# Side-chain swaps in a minibinder for a UbiC transcription regulator-associated protein

The target was a UbiC transcription regulator-associated domain-containing protein from Bacilli.

Target sequence: MAEKTVTTVHEFGLIKPDQYIQSQLKIDEQTDVWKVIRSRNISGEEVILDKDYFLQKHVEVLSKDICEGSIYEYIEGELGVSISYAQKEFVVEPCTEEDAKYLDLKGFDHVVVVKNYVFLEDTSLFQYTESRHRLDRFRFVDFARRKKRTEPRLCPFQVLEKRGYTQRQNLDLQEEK

Starting binder: MVLEQFYIEFDAEDEEEYLELKNEIVNDFVKELIKLVEKTGKNYSLKVTDAFYKDGDEDKYGVYIMLVEN

Co-folded model of the target and the binder:
Amino acid sequence: MAEKTVTTVHEFGLIKPDQYIQSQLKIDEQTDVWKVIRSRNISGEEVILDKDYFLQKHVEVLSKDICEGSIYEYIEGELGVSISYAQKEFVVEPCTEEDAKYLDLKGFDHVVVVKNYVFLEDTSLFQYTESRHRLDRFRFVDFARRKKRTEPRLCPFQVLEKRGYTQRQNLDLQEEK
Amino acid sequence: MVLEQFYIEFDAEDEEEYLELKNEIVNDFVKELIKLVEKTGKNYSLKVTDAFYKDGDEDKYGVYIMLVEN
Repeated sequence: MAEKTVTTVHEFGLIKPDQYIQSQLKIDEQTDVWKVIRSRNISGEEVILDKDYFLQKHVEVLSKDICEGSIYEYIEGELGVSISYAQKEFVVEPCTEEDAKYLDLKGFDHVVVVKNYVFLEDTSLFQYTESRHRLDRFRFVDFARRKKRTEPRLCPFQVLEKRGYTQRQNLDLQEEK
Repeated sequence: MVLEQFYIEFDAEDEEEYLELKNEIVNDFVKELIKLVEKTGKNYSLKVTDAFYKDGDEDKYGVYIMLVEN
């Protein structure tokens, strides 16, 4: 993509989680969490709002300079935190006041929200993110992981792949009921 | 409530090829998700999980996709 992307860090800091974040990260109200709010300007328009929440106990130091770059590269590369896998959920939601504050919504009243749940090698949940996209600017791109898995990972639904629970079907988007 | 579940196995040689195929499929599913929300006014989630395993000495690359009504 030849489009120019500019990232703006609007907020970063250590917080106590509200009830929503407690639920998403499966933590209590006393757990310290880094919160980072960034927006992505693509070709002159603010079209993506990224909200990152991750456990402080694995990231002792965070700074604005780190947040202006790749937080993922900092966490894995410099801190040596071993990320195992991520689970993604896509939802179409009405825009919030926060979306309107940071994004050029241009009359769109919904966003595509990519919710990302990041797990460590010990299977503990480390990070929750929301990437909130204006509808006309959503394009999902996932990148190759640093480490290729060498044996099957038991996801919740691989346990359900015993006969009768997970059925392989030909991909046909028109089969959504 | 889970409305539909899909398991899609790709004929991919490595993770990079898998991700290219996954990106295409997920984008198509999200386009249909948008249409579904517009048509029904209901809230839906699309949950996507990698489903890798070995069949003998071969790595198999698959994705599990679940459509949920919230």

All structures and outcomes here are computed predictions, not laboratory measurements.

## 1. N27K, Y44W, Y53K, Y64F

Predicted binding under N27K, Y44W, Y53K and Y64F was severely impaired. Binder helix residue Asn27 had packed against target Phe140 and hydrogen-bonded to its backbone, whereas the longer lysine only grazed target Phe138. Binder position 64 lost target Phe157, and binder Leu19 left target Phe143 and Ala144. The missing hydrogen bond may have contributed, but no swap was tested alone.

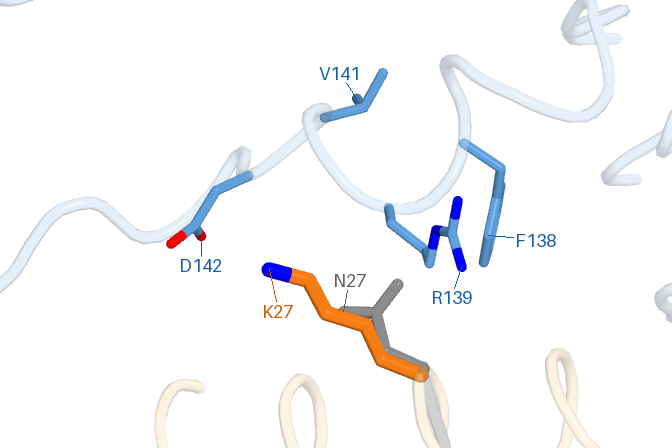
N27K near target Phe138, Arg139, Val141 and Asp142, with the old binder overlaid on the new pose (old side chain gray, new orange, target residues blue). Each close-up shows one of several predicted models, with close polar atoms joined by dashes; a bond that most other predictions lack is treated as absent in the text.

## 2. F6H, D59S, M66L

The sequence containing F6H, D59S and M66L was predicted to bind about as tightly as the parent sequence, which was retained. All three positions lay in binder strands. His6, like the phenylalanine before it, only brushed target Gln169, and positions 59 and 66 made no stable contact before or after.

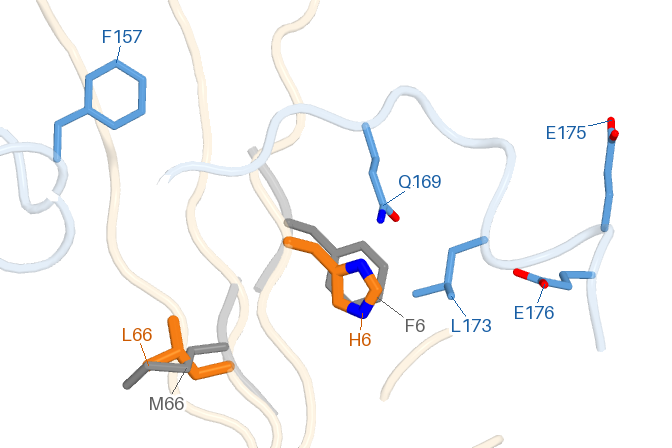
F6H and M66L with target Phe157, Gln169 and Leu173.

## 3. Q5S, F29V, V30F

For the Q5S, F29V and V30F variant, predicted binding strength shrank sharply, and the complex could not be modelled reliably. In the parent sequence, helix residue Val30 sat against target Phe90, Val112 and Phe138, and binder Phe29 against target Leu171 and Leu173. A bulky ring at position 30 may have overfilled its hydrophobic site.

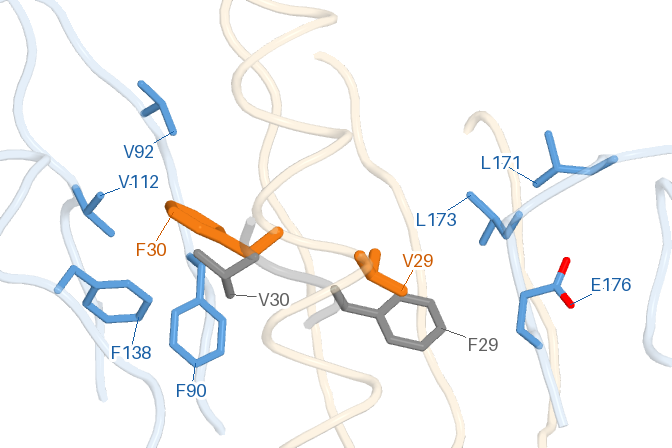
V30F and F29V with target Phe90, Val112, Phe138, Leu171 and Leu173.

## 4. E4P, I25M, F52L, Y64F

E4P, I25M, F52L and Y64F together appeared to hurt predicted binding. Binder strand position 52 lost its packing against target Arg149, and position 64 again lost target Phe157. Positions 4 and 25 stayed out of steady contact, so the losses at 52 and 64 were the more evident suspects.

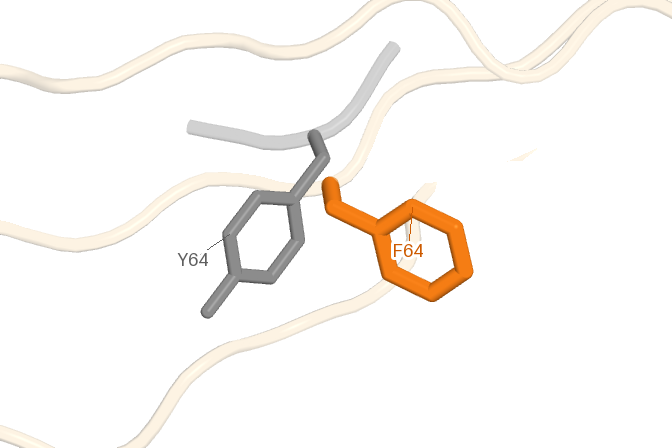
Y64F, with the old binder overlaid on the new pose and no target residue near enough to draw.

## 5. E9H, L33F, I34V

Modelled binding under E9H, L33F and I34V was impaired. On the binder helix, Phe33 kept target Phe90 but traded Val92 for Val91. The shorter Val34 scarcely reached target Val112, and binder Val30 lost that residue too. This hydrophobic patch seemed sensitive to side-chain size.

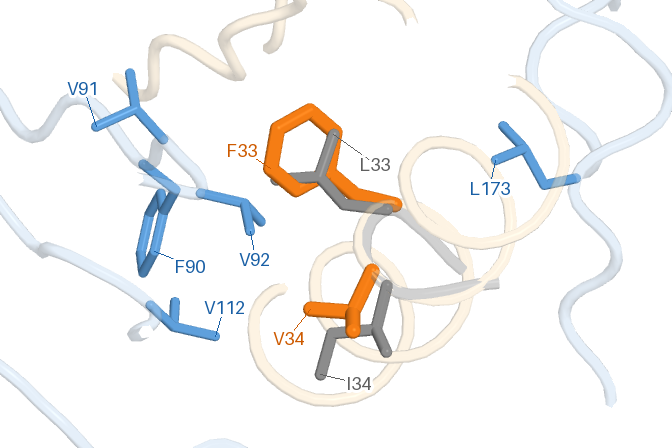
L33F and I34V near target Phe90, Val91, Val92 and Val112, with the old binder overlaid on the new pose.

## 6. E4M, Q5M, F6Y

The sequence containing E4M, Q5M and F6Y was predicted to bind more loosely. These residues of the binder's first strand had at most marginal contact, with target Gln167 and Gln169, both before and after. The pose shifted and binder Glu32 left target Leu173, but the contacts offered no clear explanation.

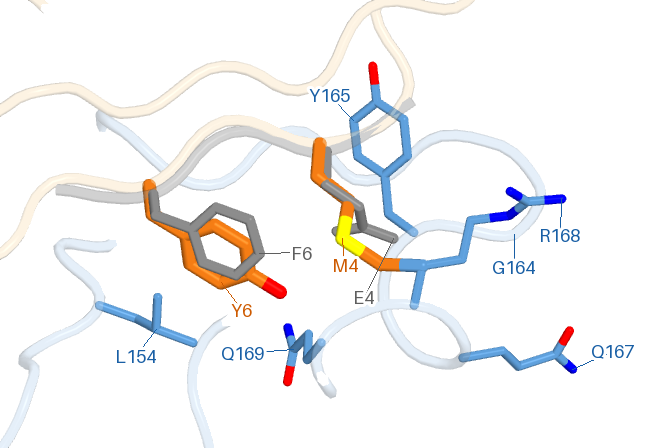
F6Y and E4M near target Tyr165, Gln167, Arg168 and Gln169, with the old binder overlaid on the new pose.

## 7. L19F, E38L, D50G, M66E

For the L19F, E38L, D50G and M66E variant, predicted binding strength grew, and it became the parent sequence. Binder Phe19 met target Asp142, Phe143 and Ala144, as leucine had, but with a broader ring. Further along the helix, Leu38 packed against target His110, where glutamate had made no lasting contact. Added nonpolar packing plausibly helped, since binder Gly50 and Glu66 had no steady target partners.

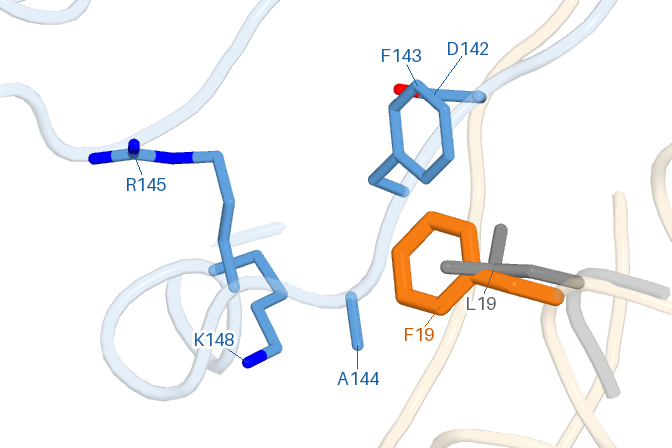
L19F with target Asp142, Phe143 and Ala144.

## 8. E4L, F29N, V30E, F52Y

E4L, F29N, V30E and F52Y appeared to hurt predicted binding badly, leaving no trustworthy pose. In the parent sequence, Glu4 had rested on target Tyr165 and Phe29 on target Asn170. Binder Val30 had faced target Phe90, Val112 and Phe138, where burying a charged glutamate would be costly. As in step 3, however, positions 29 and 30 changed together.

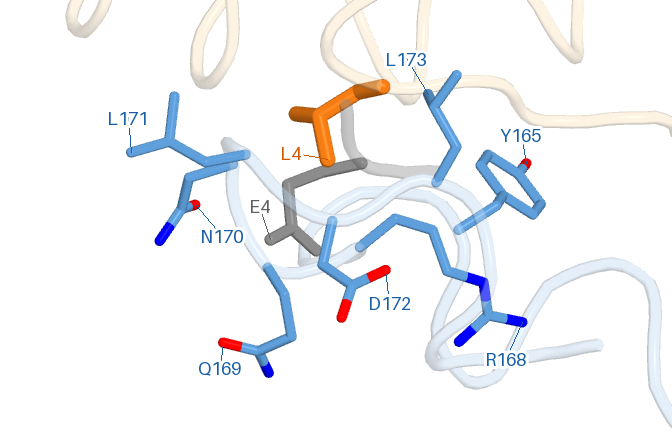
E4L with target Tyr165, Arg168, Gln169 and Asn170.

## 9. F6G, I25L, K47R

Predicted binding under F6G, I25L and K47R was roughly preserved, and the parent sequence stayed. Removing the ring at binder position 6 gave up packing against target Gln169 and Asn170. Meanwhile, binder Arg47 added a salt bridge to target Glu89, and binder Lys22 gained one with target Glu151. Gains and losses may have cancelled.

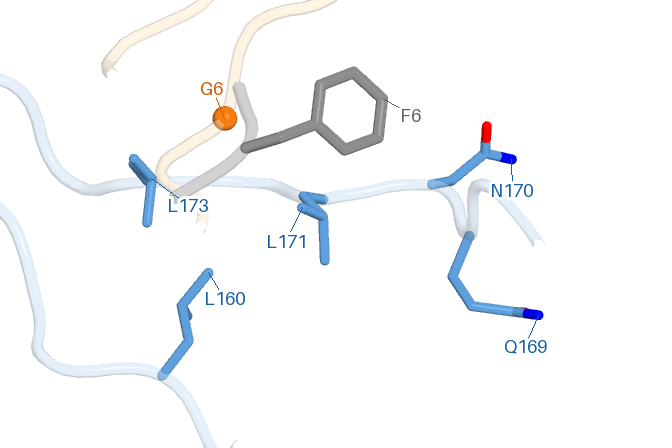
F6G with target Leu160, Gln169, Asn170 and Leu171.

## 10. Q5K, F19A, V37E, G50S

The sequence containing Q5K, F19A, V37E and G50S was predicted to bind far more loosely. The small binder Ala19 kept target Phe143 but lost Asp142 and Ala144. Binder Glu37 put a charge against the nonpolar target Val92, and its neighbor Leu38 left target His110. Binder position 5 also lost target Leu160. Poorer packing at both ends of the helix probably contributed.

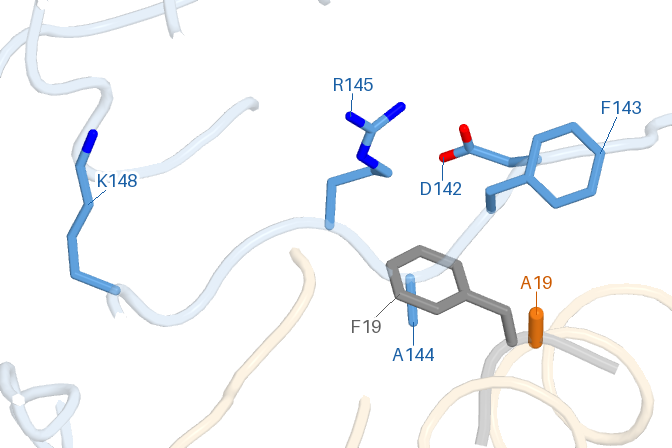
F19A with target Asp142, Phe143 and Ala144.

## 11. E15Y, N23F, E24K, V26Q

For the E15Y, N23F, E24K and V26Q variant, predicted binding strength shrank, and the binder adopted a different pose. Binder Asn23 had hydrogen-bonded to the backbone of target Asp142, which a phenylalanine side chain cannot do. Binder Gln26 still met target Phe90 and Phe140, but its polar amide likely suited those rings less than valine had.

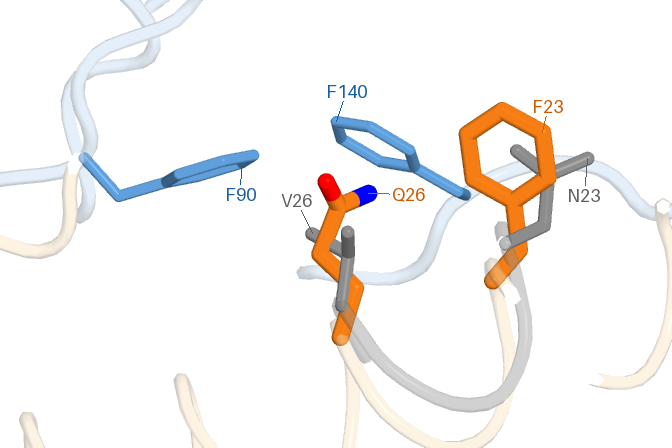
N23F and V26Q near target Phe90 and Phe140, with the old binder overlaid on the new pose.

## 12. L38V, T49N, K54Q

L38V, T49N and K54Q appeared to hurt predicted binding. The shorter binder Val38 no longer reached target His110, while binder Asn49 only skimmed target Gln87 and position 54 remained unengaged. Together with step 7, this suggested that position 38 benefited from leucine's nonpolar reach.

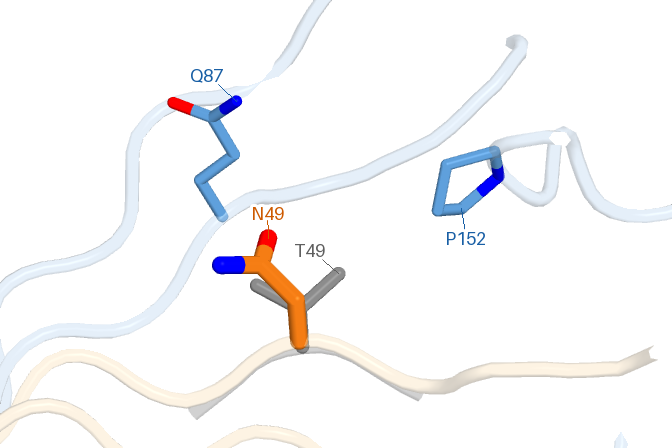
T49N with target Gln87 and Pro152.

## 13. L21K, F52I, Y53W

Predicted binding under L21K, F52I and Y53W was improved, and this variant became the parent sequence. Binder strand positions 52 and 53 had lacked stable contacts. Now Ile52 packed against target loop residues Glu151 and Arg153, and Trp53 against target Pro156, a favorable partner for an aromatic ring. Binder Lys21 stayed clear, but helix residues Tyr18 and Phe19 gained target Glu151, and Glu15 gained target Arg149. The wider interface probably explained the gain.

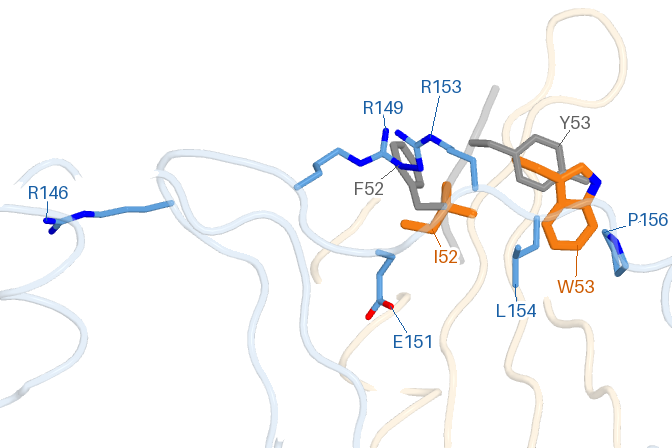
F52I and Y53W with target Glu151, Arg153 and Pro156.

## 14. I8Y, K22M, I52Q

The sequence containing I8Y, K22M and I52Q was predicted to bind more loosely. Uncharged binder Met22 could not keep lysine's salt bridges to target Asp142 and Glu151. Binder Gln52 only grazed target Arg153, and binder Glu15 lost its salt bridge to target Arg149. Position 8 remained marginal, so the weaker hold on this charged target loop was the likelier cause.

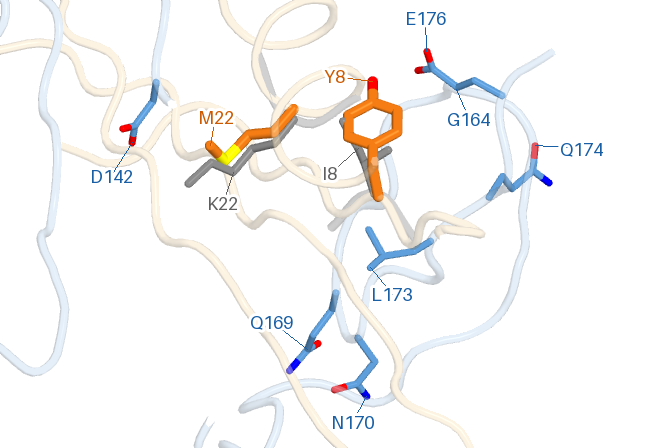
I8Y and K22M with target Asp142, Gln169, Gln174 and Glu176.

## 15. K22R, N27D, I52F

For the K22R, N27D and I52F variant, predicted binding strength shrank. Binder Arg22 paired with target Asp142 but not Glu151, suggesting that charge alone did not replace lysine. Binder Asp27 kept the hydrogen bond to target Phe140 but lost the packing. Binder Phe52 made only glancing contact, and binder Phe19 left target Phe143 and Glu151.

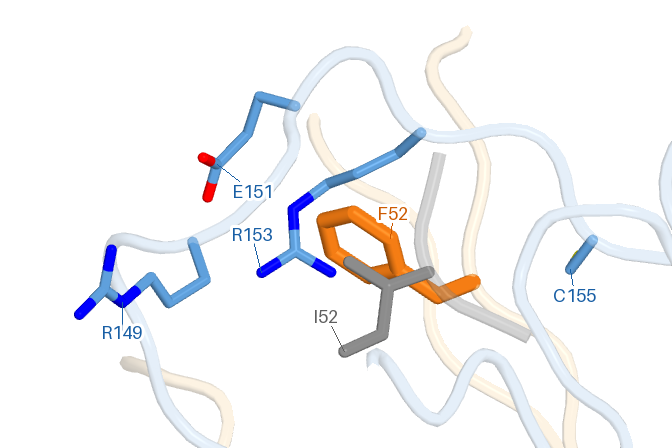
I52F with target Arg149, Glu151 and Arg153.

## Final design and target preferences

The best design came from step 13 and carried L19F, L21K, E38L, D50G, F52I, Y53W and M66E. It was predicted to bind better than the starting binder, with a confidently modelled interface.

Final binder: MVLEQFYIEFDAEDEEEYFEKKNEIVNDFVKELIKLVLKTGKNYSLKVTGAIWKDGDEDKYGVYIELVEN

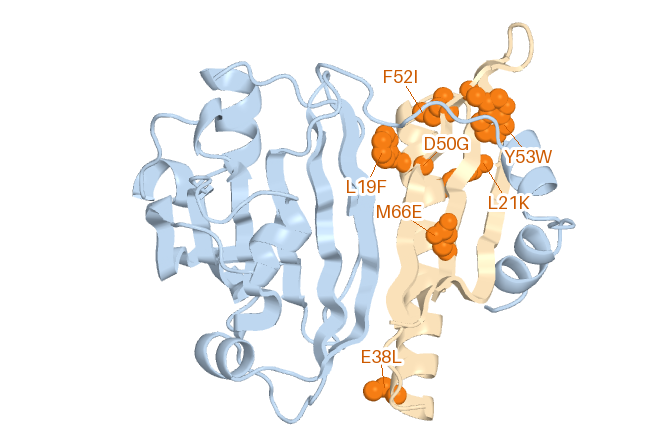
The final complex, with the target pale blue, the binder pale orange and side chains that differ from the start as orange spheres.

Because swaps came in groups, single-position preferences remained inferences. The predictions favored aliphatic binder residues Val26, Val30, Leu33, Ile34 and Val37 over the hydrophobic target surface of Phe90, Val92, Val112, Phe138 and Phe140. Binder Phe19 and Leu38 flanked this core, against target Phe143 and His110.

They also favored binder Asn23 and Asn27 for hydrogen bonds to the target backbone, and Lys22 for salt bridges to target Asp142 and Glu151. On the binder's second strand, Leu46 and Val48 paired through their backbones with target Phe90 and Lys88, while Ile52 and Trp53 extended the interface to target Arg153 and Pro156.

The predictions disfavored variants that put charge, polarity or extra bulk into the core, shortened binder residues 19, 34 or 38, or replaced Lys22, Asn23 or Asn27.